Q: What surface of Endonuclease III does this nanobody cover?

Target: MPIEIDEVIERLKEEYTDKKTAVMEVSENKDPFMVLISCILSLRTKDEVTAQAAKRLFELAKTPREMLDLDLEEIERAIYPVGFYRKKASQIKEISRELIERYNSKVPDELDELLKLKGVGRKTANIVITIGYGKPGIAVDTHVHRISNRLGLVKTKSPEETELALREILPDKYWIILNDLLVMHGQTICTPISPKCSICPITAYCERVGVDRWR

Starting nanobody: QVQLQESGGGLVQAGGSLRLSCAASGTILSFFIVGWYRQAPGKEREFVATIYFNGVTLYADSVKGRFTISRDNAKNTVYLQMNSLKPEDTAVYYCAVLGLYSFGGILMVLYWGQGTQVTVSS

A: A mostly helical patch with adjoining loops, met by all three CDRs and some framework. Every structure and outcome here is computed, with no experimental check. Numbering is sequential along each chain, not an antibody scheme.

Q: Trial 1 makes L107Y and M108I in CDR3. What happens?

A: Binder Leu107 touches target Val23 and pairs backbones with Glu25 and Ser27, while Met108 meets target Ser27 and Ile131. The variant ranks far lower, with no reliable pose. A bulky ring or a beta-branched neighbour may disturb that pairing.

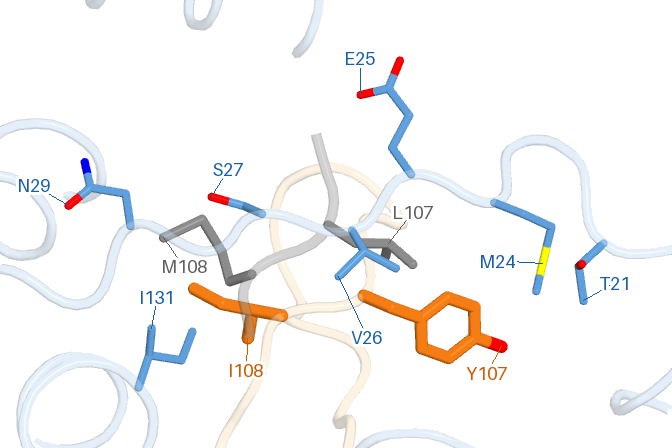
L107Y and M108I near target Glu25, Ser27 and Ile131, with old side chains gray, new ones orange and target residues blue. Only one of the repeated predictions is pictured each time, with dashes for its possible hydrogen bonds; some don't hold up in repeat predictions, and the text doesn't count them.

Q: Trial 2 combines F31L in CDR1 with T50V and L58Y in CDR2. How does it fare?

A: Phe31 rests on target Tyr174 and Ile177; Thr50 touches target Val23, which Leu58 only grazes. The modelled interface improves, making this the working design. Leu31 adds target Lys173, Val50 keeps its partner, and Tyr58 reaches target Lys20. Valine plausibly suits its nonpolar neighbour, though no substitution can be credited alone.

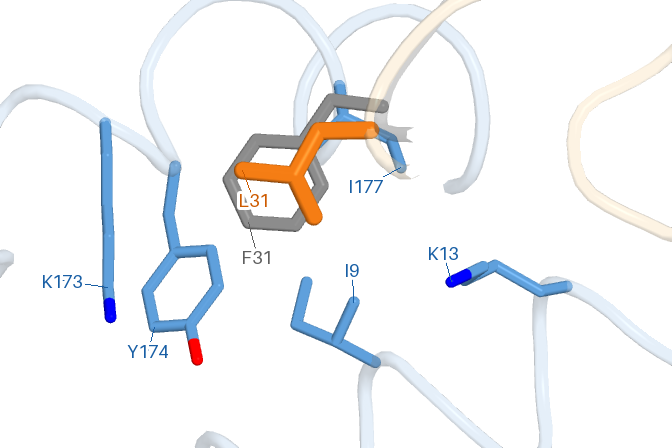
F31L beside target Lys173, Tyr174 and Ile177.

Q: And trial 3, V56G and L100N?

A: Val56 in CDR2 has no lasting contact; Leu100 in CDR3 touches target Asp180 and hydrogen-bonds to it through the backbone. The pair ranks higher and is kept. Gly56 makes no steady contact and Asn100 retains only the packing, so these contacts leave the gain unexplained.

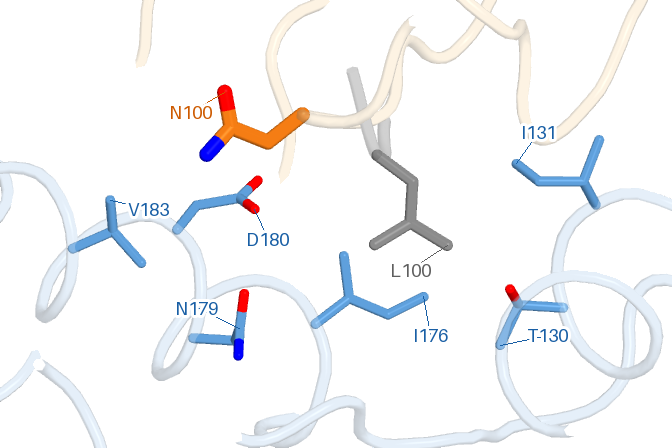
L100N near target Asn179 and Asp180.

Q: What about N54S, N100Q and L110F in trial 4?

A: Asn54 hydrogen-bonds to the backbone of target Tyr16, and Asn100 touches target Asp180. Leu110 lies against target Thr130 and Ile176, its backbone bonded to Lys30. Predicted binding is greatly reduced, and no dependable pose shows why.

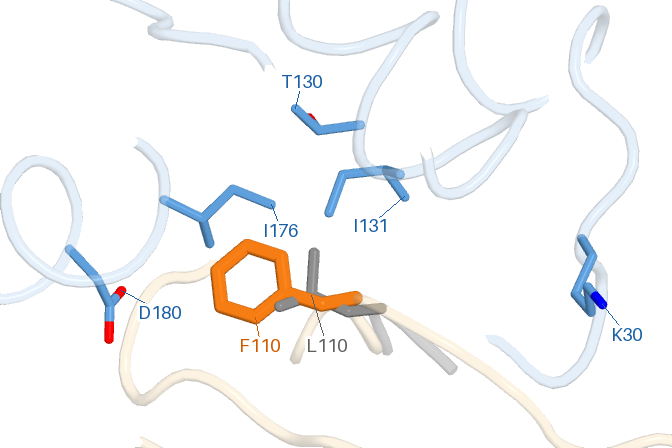
L110F among target Lys30, Thr130 and Ile176.

Q: Trial 5 makes N100F and L110W. What follows?

A: Asn100 and Leu110 start with those same contacts. The modelled interface deteriorates sharply. Phe100 adds target Met184 and Trp110 adds target Ile131, but the bond to Lys30 goes, along with some contacts to target Val23. The larger rings may unseat the binder.

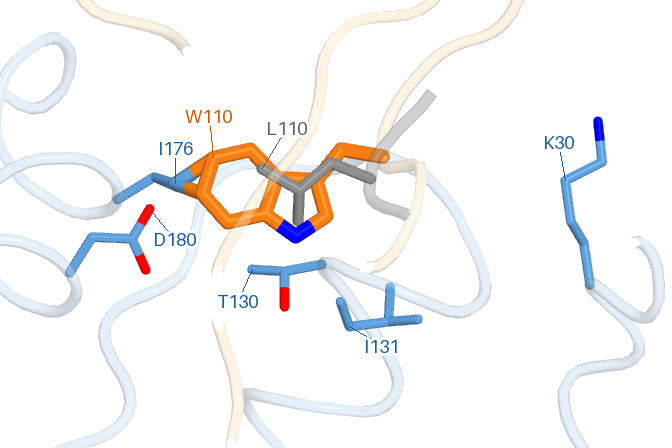
L110W near target Thr130, Ile131 and Ile176.

Q: How do Y52F and F53V do in trial 6?

A: In CDR2, Tyr52 touches target Tyr16 and Asp18, while Phe53 spans target Lys13, Tyr16, Ile177, Asp180 and Leu181. This variant is predicted to bind much more weakly. Phe52 leaves target Tyr16, and Val53 keeps only Lys13 and Tyr16, probably being too short to bridge the patch.

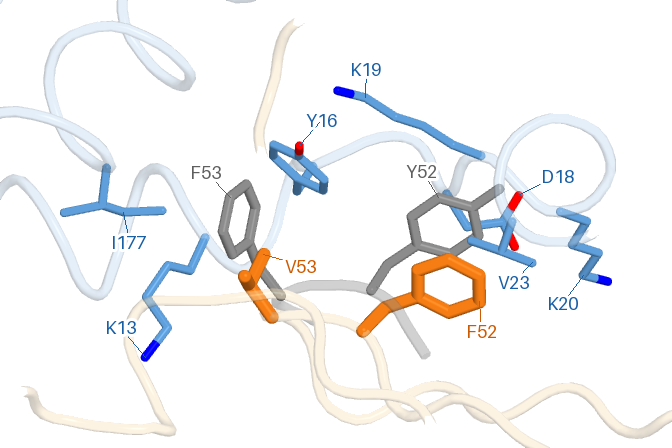
Y52F and F53V near target Lys13, Tyr16 and Asp18.

Q: And L31Q, Y52R and N54F in trial 7?

A: Leu31 covers target Lys173, Tyr174 and Ile177; Tyr52 and Asn54 both engage target Tyr16. By the model, binding is far less likely. No trustworthy pose emerges, so lost hydrophobic packing is only a guess.

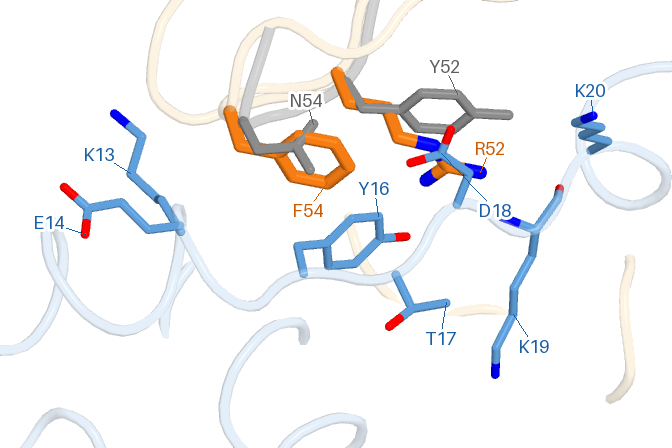
Y52R and N54F, overlaid on the earlier pose, near target Tyr16 and Asp18.

Q: Trial 8 pairs F32Y with I106R. What results?

A: Phe32 in CDR1 touches target Ile176, and Ile106 in CDR3 touches target Val26 and Ser27. The pair ranks far lower. Tyr32 keeps its partner, but Arg106 turns to target Ala22 and Asp47, and binder Leu107 loses its backbone bond to Glu25. Poorer seating on that target loop may be responsible.

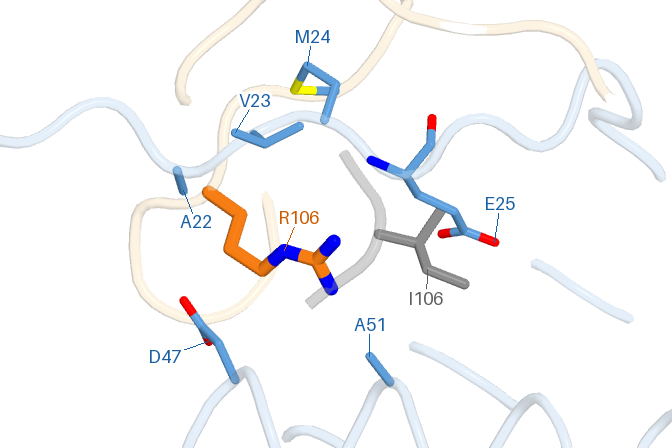
I106R near target Ala22 and Asp47, with the old binder overlaid on the new pose.

Q: What if F32Y comes with M108Q, as in trial 9?

A: Phe32 starts on target Ile176, Met108 on target Ser27 and Ile131. Predicted binding is reduced. Tyr32 holds its contact, while Gln108 keeps only Ile131. The added hydroxyl may suit a nonpolar site poorly, but its effect is not isolated.

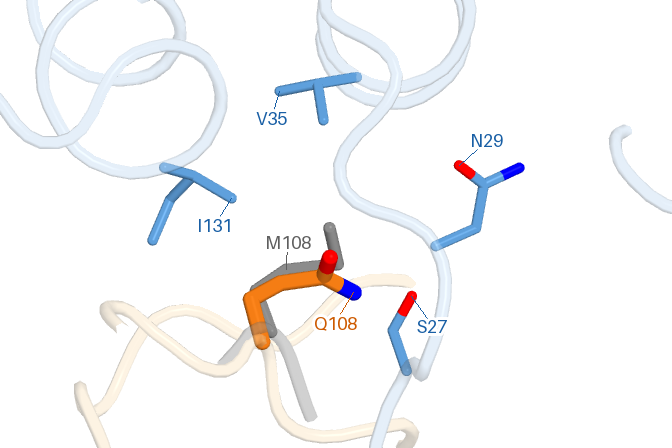
M108Q near target Ser27 and Ile131.

Q: Where does trial 10, L31I and Y52W, land?

A: Leu31 sits on target Lys173, Tyr174 and Ile177, and Tyr52 on target Tyr16 and Asp18. The modelled interface deteriorates greatly. Ile31 retains only Ile177, and Trp52 merely brushes the target, suggesting that shape matters beyond hydrophobicity.

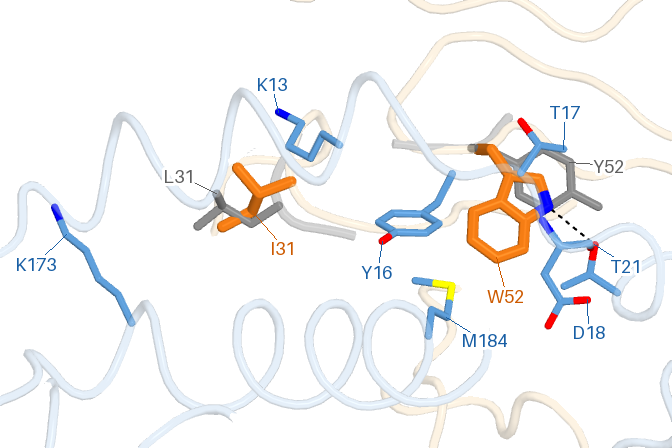
L31I and Y52W near target Tyr16, Asp18 and Lys173.

Q: Trial 11 introduces charges, S30E and N100R. What do they do?

A: Ser30 bonds through its backbone to target Lys13, and Asn100 touches target Asp180. Much weaker binding is predicted. Glu30 and Arg100 form salt bridges with target Lys13 and Asp18 respectively, but Glu30 also nears the like-charged target Glu10. The pose shifts and sheds packing against target Val23 and Val26, which probably outweighs the bridges.

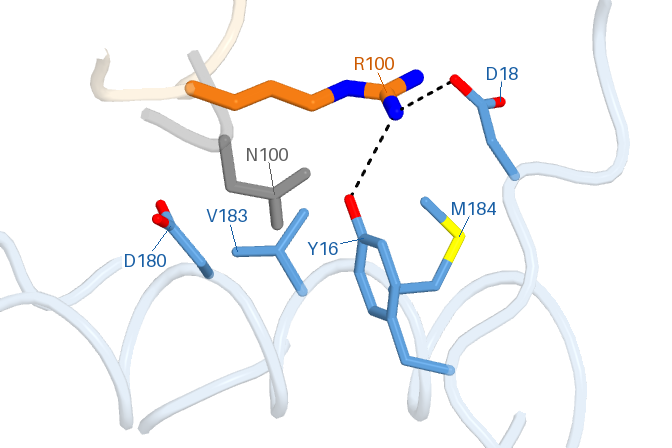
N100R near target Tyr16, Asp18 and Asp180.

Q: And trial 12, Y52W with F103W?

A: Tyr52 meets target Tyr16 and Asp18; Phe103 in CDR3 nestles among target Val35, Ser38, Cys39 and Ile127. The variant ranks lower. Trp52 trades Asp18 for target Val23, and Trp103 gains target Ser42 but loses Val35 and Ile127. Tryptophan may be too large at either site.

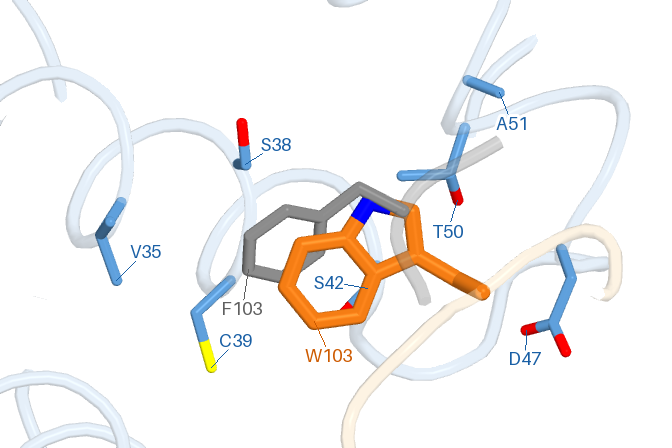
F103W near target Val35, Ser38, Cys39 and Ser42.

Q: What comes of L107W and L110F in trial 13?

A: Leu107 touches target Val23 and Val26, and Leu110 target Thr130 and Ile176. The model makes binding less likely. Both rings keep their backbone bonds and gain neighbours, including target Ala22 and Ile131, but binder Val109 loses its bond to target Lys30. Extra bulk may strain CDR3.

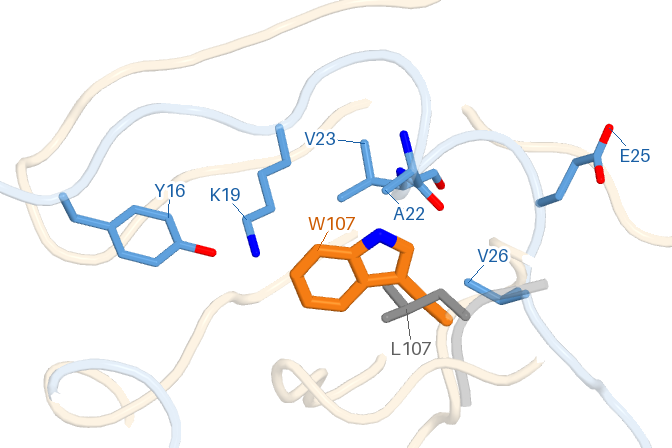
L107W beside target Lys19, Ala22 and Val23.

Q: Trial 14 makes F53H and Y101S. How does it compare?

A: Phe53 bridges target Tyr16 and Leu181; Tyr101 in CDR3 hydrogen-bonds to target Ser42 and touches Lys123 and Ile127. It ranks far lower, without a credible pose. Smaller, more polar side chains probably cover these surfaces poorly.

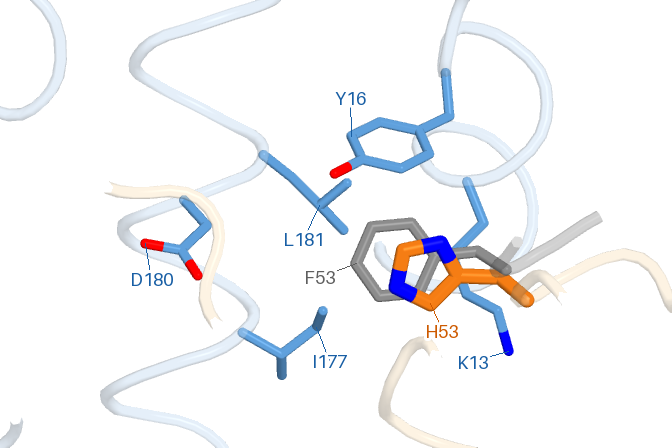
F53H among target Tyr16, Ile177 and Leu181.

Q: What about F53T, F103Y and I106V in trial 15?

A: Phe53 and Phe103 occupy their largely nonpolar sites, and Ile106 touches target Val26 and Ser27. Predicted binding is sharply reduced. Val106 keeps its partners, but Thr53 reaches only target Lys13, and Tyr103 loses target Val35, Cys39 and Ile127. Lost hydrophobic packing is the likely cost.

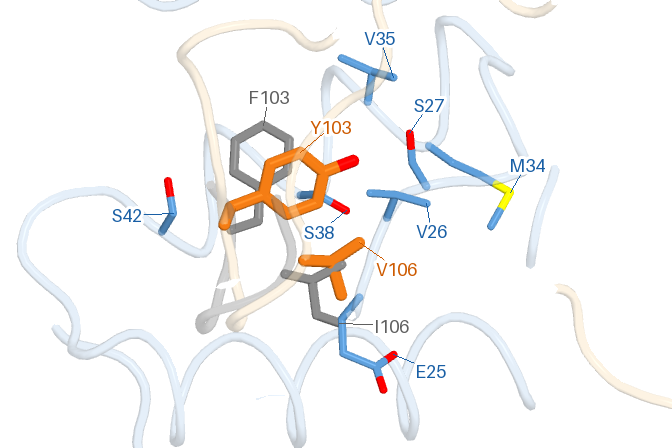
F103Y and I106V near target Val26, Ser27, Ser38 and Ser42.

Q: And I106R with M108Q in trial 16?

A: Ile106 lies on target Val26 and Ser27, Met108 on target Ser27 and Ile131. The variant is predicted to bind more tightly and becomes the working design. Arg106 keeps the packing, adding a salt bridge to target Glu25 and a hydrogen bond to the Val26 backbone; Gln108 retains Ile131. Those polar contacts may explain the gain. Each substitution ranks lower alongside F32Y, so either Tyr32 is the liability or these two work best together.

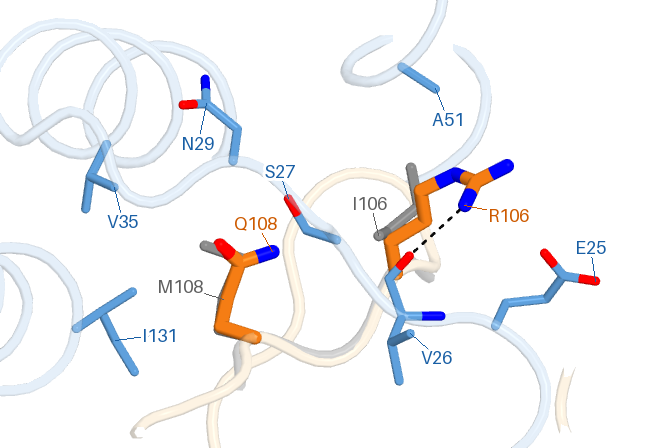
I106R and M108Q near target Glu25, Val26 and Ile131.

Q: Which design is best overall?

A: That one, ranking far above the start and carrying F31L, T50V, V56G, L58Y, L100N, I106R and M108Q.

Its sequence: QVQLQESGGGLVQAGGSLRLSCAASGTILSLFIVGWYRQAPGKEREFVAVIYFNGGTYYADSVKGRFTISRDNAKNTVYLQMNSLKPEDTAVYYCAVLGNYSFGGRLQVLYWGQGTQVTVSS

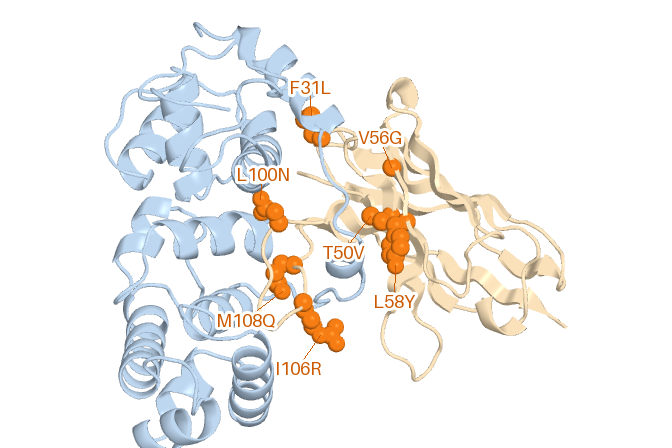
The whole complex, target pale blue and binder pale orange, with substituted side chains as orange spheres.

Q: What does this target want from a binder?

A: The predictions favor nonpolar cover over target Val23 and Val26 from binder Tyr37, Phe47, Val50 and Trp112. They also favor leucines at binder positions 107 and 110, whose backbones bond to the target loop from Glu25 to Lys30, and Arg106 reaching Glu25 when accompanied by Gln108.

Elsewhere on the binder, they favor aromatic Tyr52 and Phe53 around target Tyr16, Phe103 against target Val35 and Ile127, hydrophobic Leu31 and Phe32 by target Ile177 and Ile176, and compact, polar Asn100 by target Asp180.

Though the evidence comes from combined substitutions, it argues against shrinking binder position 53, enlarging 52, 100, 103, 107 or 110, adding a hydroxyl at 32, or gaining salt bridges at the expense of packing.